# Reshaping a nanobody against a Bordetella DUF1488 protein

The target is a DUF1488 family protein from Bordetella, or possibly one domain of it. Its site combines strands bearing hydrophobic and charged side chains with neighbouring loops.

Target sequence: MFDETARFSPNPKGVAFAFDDRGGDPCVGWVSVDALAELMGKDLSQSEALAAYEKHFCRIHAIVERKISVSQGSRVFVEDLFGA

Starting binder, a 118-residue nanobody: QVQLVESGGGLVRPGGSLRLSCAASGSTLSNYRMGWYRQAPGKQRELVARILIGGGTNYADSVKGRFTISRDNAKNAVYLQMNSLKPEDTAVYYCNALSVGDVPENYWGQGTQVTVSS

Structure prediction before any mutation:
Amino acid sequence: MFDETARFSPNPKGVAFAFDDRGGDPCVGWVSVDALAELMGKDLSQSEALAAYEKHFCRIHAIVERKISVSQGSRVFVEDLFGA
Amino acid sequence: QVQLVESGGGLVRPGGSLRLSCAASGSTLSNYRMGWYRQAPGKQRELVARILIGGGTNYADSVKGRFTISRDNAKNAVYLQMNSLKPEDTAVYYCNALSVGDVPENYWGQGTQVTVSS
Repeated sequence: MFDETARFSPNPKGVAFAFDDRGGDPCVGWVSVDALAELMGKDLSQSEALAAYEKHFCRIHAIVERKISVSQGSRVFVEDLFGA
Repeated sequence: QVQLVESGGGLVRPGGSLRLSCAASGSTLSNYRMGWYRQAPGKQRELVARILIGGGTNYADSVKGRFTISRDNAKNAVYLQMNSLKPEDTAVYYCNALSVGDVPENYWGQGTQVTVSS
């Protein structure tokens, strides 16, 4: 479900978002604009990046959960879209 | 730097009520997603109630209809009204403030004990 707390983050360019980890604790995640652009197949404006996050949040959150489970943090980059 | 202080905990009989308060210093809470969490001995901390910046609320199933989270921006405080208390509500209750702005912020209070016992 889209969380109204998600915001564009300019340095580096991405979307910051709230999520609860597997223990139920509130955390902050982030996905790069480049990763969102890859998912959408085009360059994105700031408003388009927020919309792309909303459209793909299930996949982005699944990647975050995987990365946390192997202690790789909660930031999603282009290369994370192609991981196992 | 934000400091959060919980108050209003105590001993209450089953069926009773308590109102927890979370007061902030160092910043205005109006810009934060606020939440109440609780931890009973030997258990993981769990979400109780959450209030979003826009005012939307979420509750754990176990407290729906009994607990109400509210925000008073003028007093820079968040509240948890707890009614129809049960022994299983016994826990330390923590206030949380989360922001996803340019610099992510995640603050916790030190907690207040709630004990529901005859």

Residues are numbered sequentially along each chain, not by an antibody scheme. All structures and effects on binding are a model's predictions, not measurements. Each mutant is made from, and compared with, the best design so far, called the incumbent.

## Mutant 1

Is the R33G, R50F, L98A mutant predicted to bind worse than the starting design?

Yes, far worse. Binder Arg33 in CDR1 normally forms salt bridges with target Asp3 and Asp20, and binder Arg50 in CDR2 shares the latter. In CDR3, Leu98 covers target Ala18, Pro26 and Val28. The mutant has no reliable placement, plausibly because it gives up both charge pairing and hydrophobic bulk.

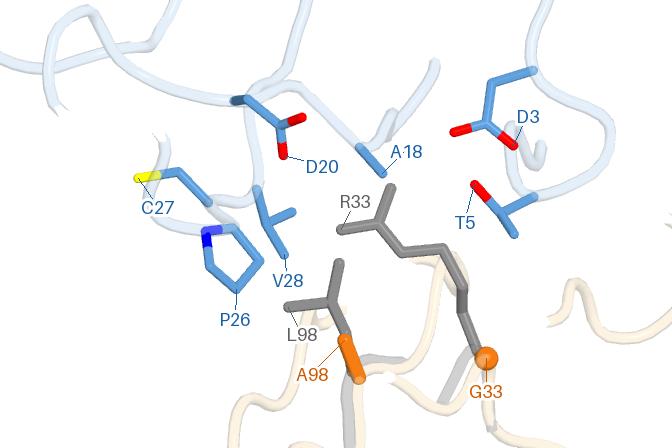
L98A and R33G overlaid on the earlier pose near target Asp3, Asp20 and Val28, with old side chains gray, new ones orange and target residues blue. Dashes in these pictures mark polar contacts in a single prediction; the description keeps to bonds found in a majority of the models.

## Mutant 2

Are L98I, V100Y and D102L likely to hurt the interaction?

Yes, the predicted damage is severe. Among these CDR3 residues, Val100 nestles against a target patch including Ala16, Phe17 and Ala18, while binder Asp102 only grazes the surface. Tyrosine may be too large for valine's place, though no dependable complex emerges to confirm this.

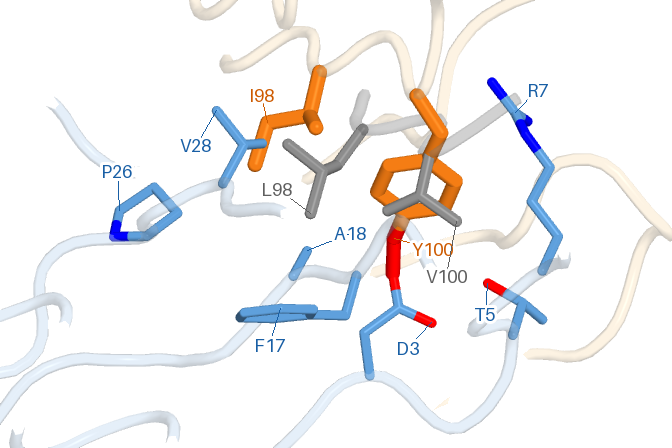
V100Y and L98I beside target Phe17, Ala18 and Val28.

## Mutant 3

Are G54E, N96T and V100L expected to increase affinity?

No, a decrease is expected. Binder Gly54 in CDR2 has no steady partner, and Asn96 in CDR3 rests on target Pro26. Leucine keeps binder position 100 hydrophobic but may overfill it. The mutant's position is uncertain, and any of the substitutions could be responsible.

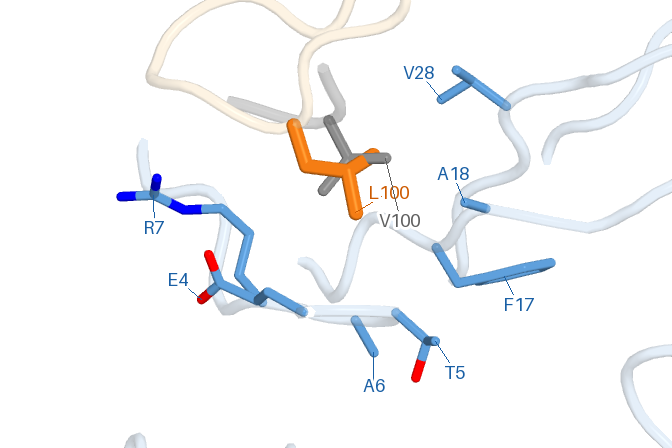
V100L among target Thr5, Arg7, Phe17 and Ala18.

## Mutant 4

What is the expected binding outcome of D102P?

Probably improved binding, and this mutant becomes the incumbent. Binder Asp102 merely brushes target Ser9 and Pro10, whereas proline lies against target Arg7. Its ring also restricts the backbone, which may hold CDR3 in a suitable shape.

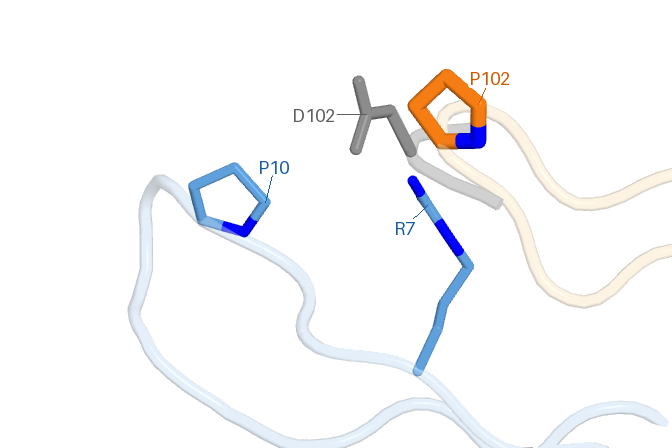
D102P beside target Arg7 and Pro10.

## Mutant 5

Does the R33Q, L52T, V100Q mutant bind worse in the model?

Yes, much worse, and it cannot be placed with confidence. Binder position 33 loses its charge, and CDR2's Leu52, which leans on target Glu4, is shortened. Glutamine at binder position 100 brings a polar amide to a largely nonpolar patch, probably a poor exchange.

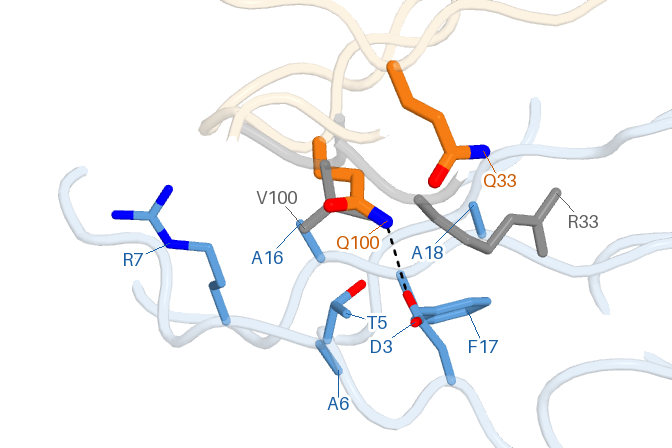
V100Q and R33Q near target Asp3, Ala16 and Phe17.

## Mutant 6

Would N58P, L98R and P104Q be likely to harm binding?

Yes, a large loss is predicted. In the incumbent, Asn58 in CDR2 touches target Met1, while Leu98 and Pro104 in CDR3 both meet target Val28. No clear pose results. Burying arginine there could be costly, and moving prolines in or out may disturb the backbone.

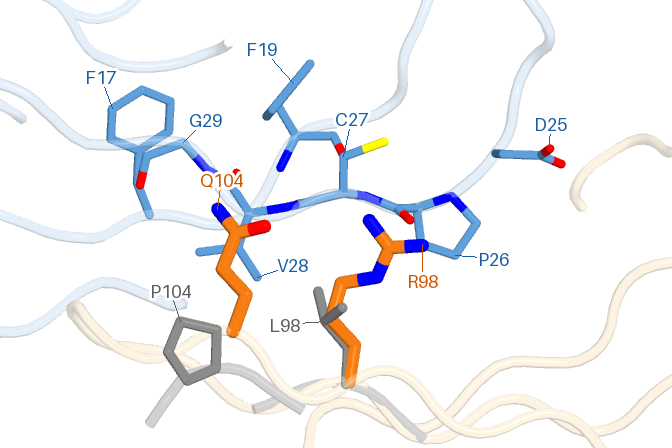
L98R and P104Q overlaid on the earlier pose near target Pro26, Cys27 and Val28.

## Mutant 7

Should L52G and P102E raise the predicted affinity?

No, it falls. Glycine has no side chain to replace leucine against target Glu4. Glutamate might seem a partner for target Arg7, yet makes no lasting contact. The losses spread: binder Arg33, Leu98 and Val100 release target Asp3, Pro26 and Thr5, respectively.

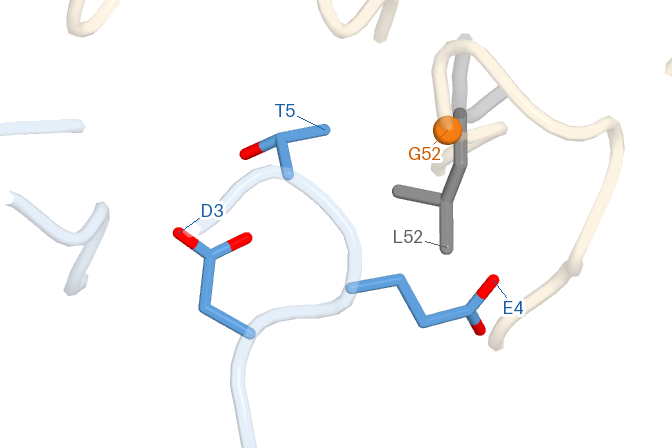
L52G beside target Asp3, Glu4 and Thr5.

## Mutant 8

What is predicted for L52Y, N58F and P102Q?

Greatly diminished binding, with no trustworthy pose. The new aromatic rings may crowd target Glu4 and Met1, where smaller side chains sit in the incumbent. The binder also surrenders its proline against target Arg7.

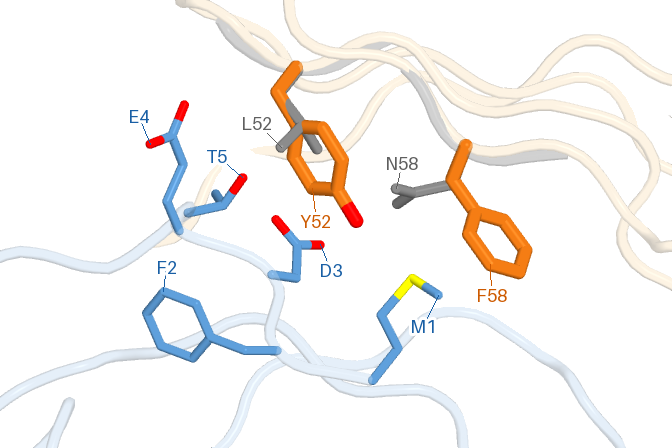
L52Y and N58F overlaid on the earlier pose near target Met1 and Glu4.

## Mutant 9

Is the L52Y, N96K, P102A mutant a poorer binder than the incumbent?

Yes, far poorer by prediction. It shares the previous mutant's tyrosine and loss of proline, and adds a long, charged lysine where asparagine meets target Pro26. Without a settled structure, these effects cannot be separated.

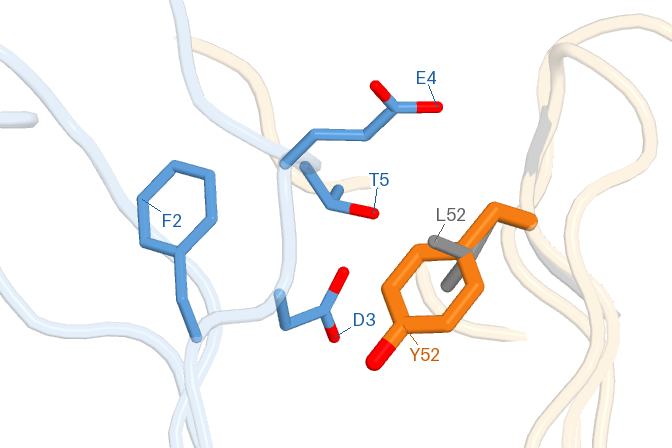
L52Y overlaid on the earlier pose near target Asp3 and Glu4.

## Mutant 10

Is G54K likely to weaken the interaction?

Yes, the model finds it much weaker and offers no convincing pose. Binder Gly54 has no stable contact to lose, so contacts do not explain this. Glycine's backbone freedom may matter to CDR2 in this particular design.

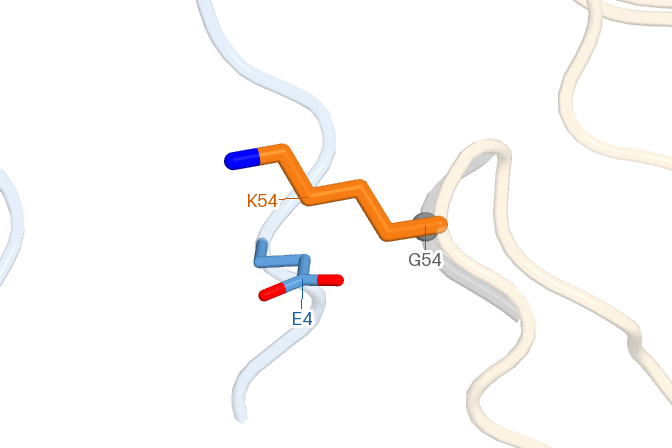
G54K overlaid on the earlier pose near target Glu4.

## Mutant 11

Is N96R expected to strengthen binding?

No, a steep drop is expected. The binder's compact Asn96 sits against target Pro26. Arginine may be too long for that space despite the acidic target residues nearby, although the mutant's geometry is unresolved.

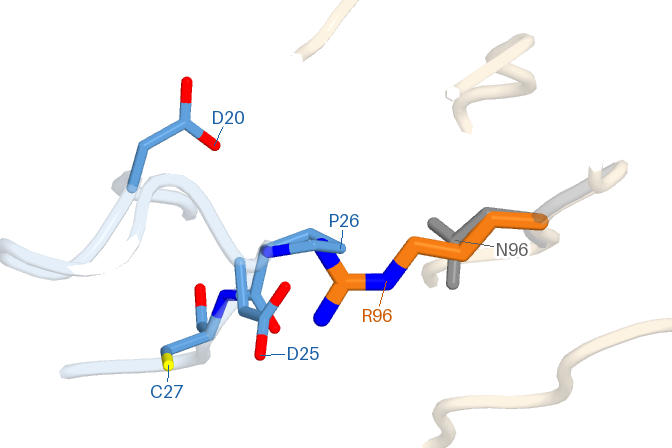
N96R overlaid on the earlier pose near target Asp20, Asp25 and Pro26.

## Mutant 12

How is binding expected to respond to R33F?

It probably weakens greatly, and the binder has no assured placement. Phenylalanine cannot replace arginine's salt bridges to target Asp3 and Asp20. This single change suggests that the incumbent's arrangement depends on that charge, or has no room for a rigid ring.

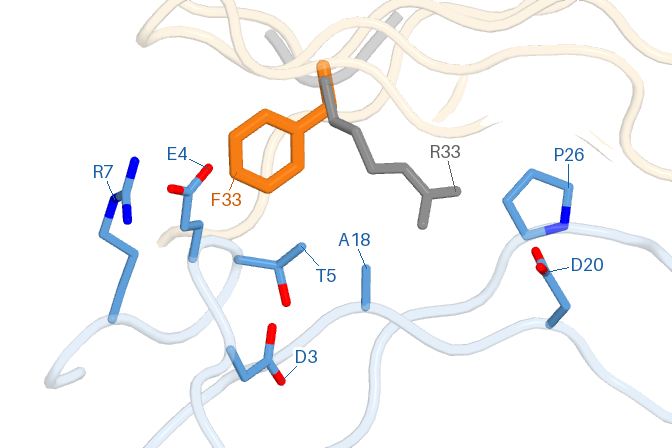
R33F near target Asp3, Thr5 and Asp20.

## Mutant 13

Is the N96D mutant predicted to bind worse than the incumbent?

Yes, far worse, with its pose in doubt. Aspartate is about the size of asparagine, so bulk is an unlikely cause. Together with N96R, this suggests that the spot against target Pro26 tolerates neither charge.

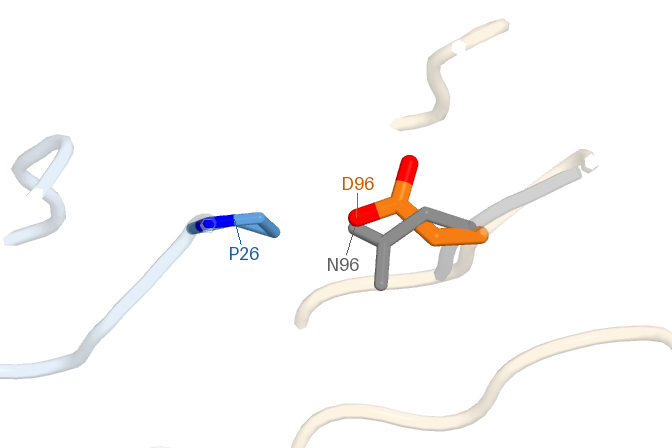
N96D overlaid on the earlier pose beside target Pro26.

## Mutant 14

Are L52N, L98I and G101Y likely to impair binding?

Yes, a loss is predicted. Binder Ile98 keeps leucine's partners, and Tyr101 in CDR3 adds packing against target Arg7 and Ser9. However, binder Asn52 only skims target Glu4 and Thr5, and that threonine trades binder Val100 for Ile53. The new contacts apparently fail to offset the disruption.

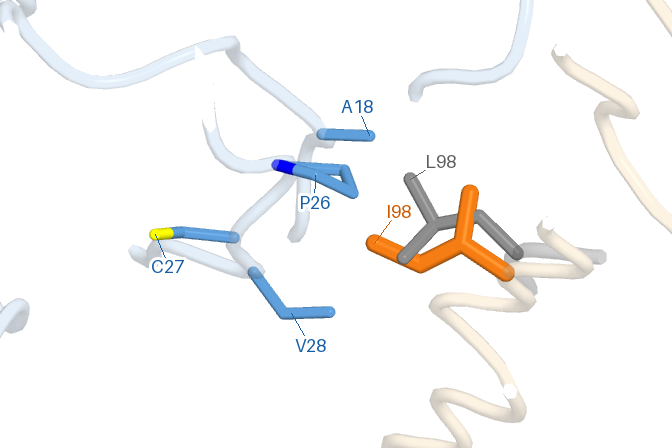
L98I against target Ala18, Pro26, Cys27 and Val28.

## Mutant 15

Are R33L, L98I and S99R expected to increase affinity?

Yes, a large increase is expected, and all three are carried forward. The binder shifts, gathering Leu33, Ile98 and Arg50 around target Phe2. Binder Pro102 gains a backbone hydrogen bond to target Arg75, and binder Pro104 reaches target Gly29. Binder Arg99, like the serine before it, hardly touches target Val28.

The salt bridges from binder position 33 disappear, and binder Asn96 and Val100 give up some packing. Burying the target's phenyl ring plausibly outweighs those losses, but no substitution can be credited alone.

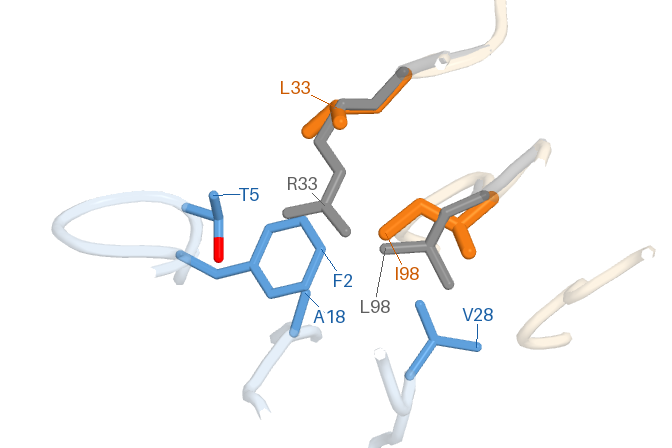
L98I and R33L near target Phe2 and Val28, with the old binder overlaid on the new pose.

## Mutant 16

What outcome is expected from R50D, N96E and N106Y?

Probably much weaker binding, with no well-defined complex. Binder Arg50 pairs with target Asp20, so aspartate there would invite repulsion. Glutamate again puts charge near target Pro26, and tyrosine replaces CDR3's Asn106, which hydrogen-bonds to that proline's backbone.

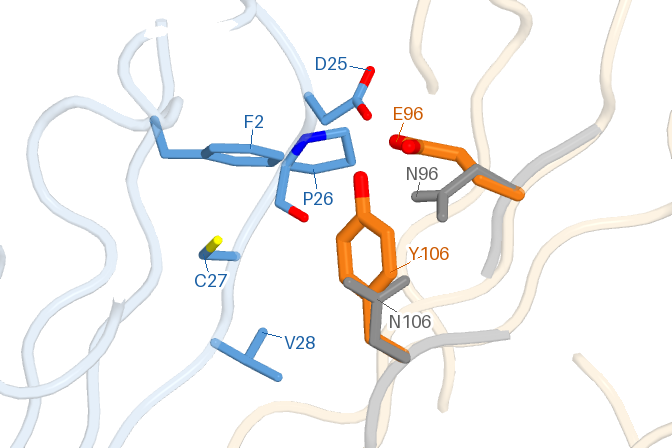
N106Y and N96E overlaid on the earlier pose near target Asp25 and Pro26.

## Mutant 17

Is the E105D mutant worse at binding than the incumbent?

Yes, it is predicted to be worse. This CDR3 substitution keeps the charge and shortens the side chain by one carbon. Both residues only graze target Val28, so the contacts leave the decline unexplained.

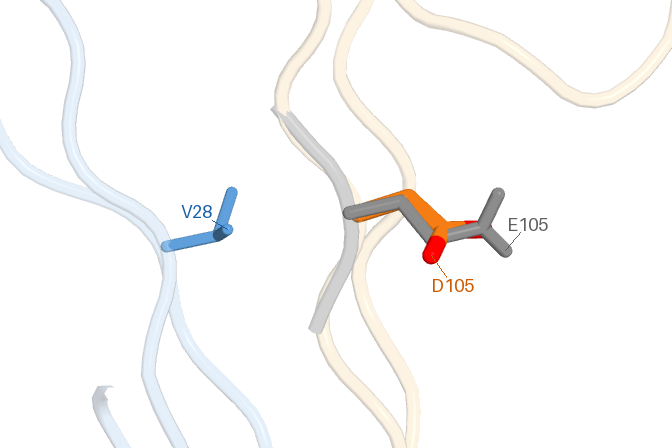
E105D beside target Val28.

## Mutant 18

Would R50W and P104H be likely to hurt the interaction?

Yes, badly, according to the model, which finds no secure pose. Tryptophan cannot keep the salt bridge to target Asp20. Binder Pro104 now fits against target Val28, Gly29, Trp30 and Arg75, a surface that a larger, more polar histidine may suit poorly.

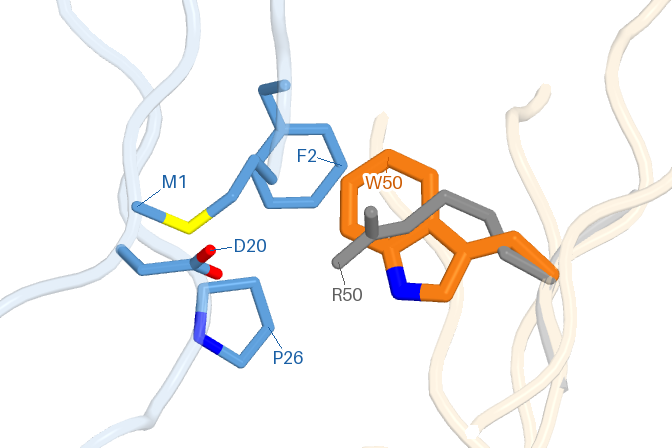
R50W overlaid on the earlier pose near target Phe2 and Asp20.

## Mutant 19

Are L33Q and G54K expected to raise affinity?

Yes, an increase is expected, and both are kept. Binder Gln33 still lies against target Phe2. Binder Lys54 and Ile53 gain backbone hydrogen bonds to target Asp3, and binder Leu52 settles onto target Phe2 and Asp3. Binder Gln44 loses a hydrogen bond to the backbone of target Gly23.

G54K alone fares very poorly in mutant 10, so its effect seems to depend on the shifted pose, the accompanying glutamine, or both.

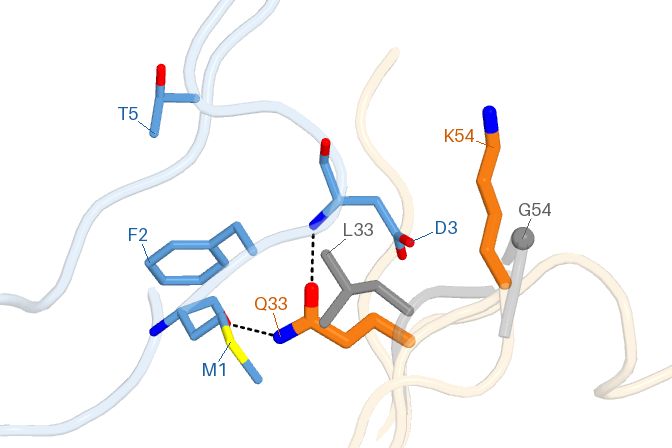
L33Q and G54K near target Met1, Phe2 and Asp3.

## The resulting design

Mutant 19 is the best overall, with far better predicted binding than the starting design. It carries R33Q, G54K, L98I, S99R and D102P.

Final sequence: QVQLVESGGGLVRPGGSLRLSCAASGSTLSNYQMGWYRQAPGKQRELVARILIKGGTNYADSVKGRFTISRDNAKNAVYLQMNSLKPEDTAVYYCNAIRVGPVPENYWGQGTQVTVSS

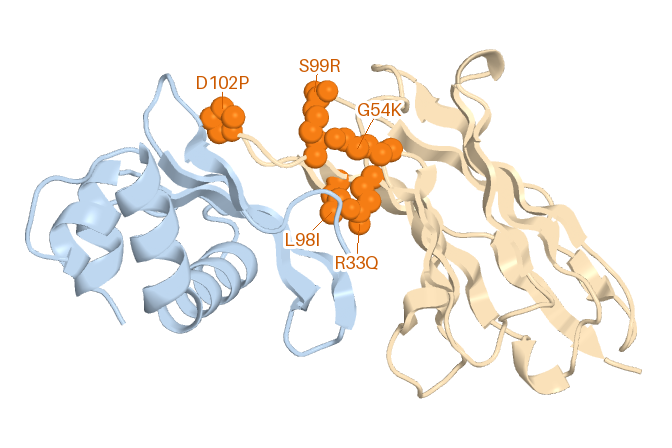
The final complex, with the target pale blue, the binder pale orange and side chains that differ from the start as orange spheres.

## What this target wants from a binder

Along the target's strands, the predictions favor compact, nonpolar CDR3 side chains: Ile98 against target Pro26 and Val28, Val100 against target Ala16 and Phe17, and Pro104 against target Val28 through Trp30. Proline at binder position 102 is the only gain shown by a lone substitution. Binder Asn106 and the untested framework residues Tyr37 and Trp108 surround target Pro26.

At the target's N-terminus, they favor enclosing Phe2 with binder positions 33, 50, 52 and 98, while the CDR2 backbone bonds to target Asp3. In that pose, leucine or glutamine serves at binder position 33, with leucine at 52. Binder Arg50 and Arg45 supply positive charge for target Asp20 and Asp25, respectively.

The predictions disfavor charge at binder position 96, aspartate at 105 and, at least in the earlier pose, phenylalanine at 33. Larger or polar residues at 100 and replacements for binder Arg50, Leu52 or Pro104 also look risky, though that evidence comes only from combined substitutions.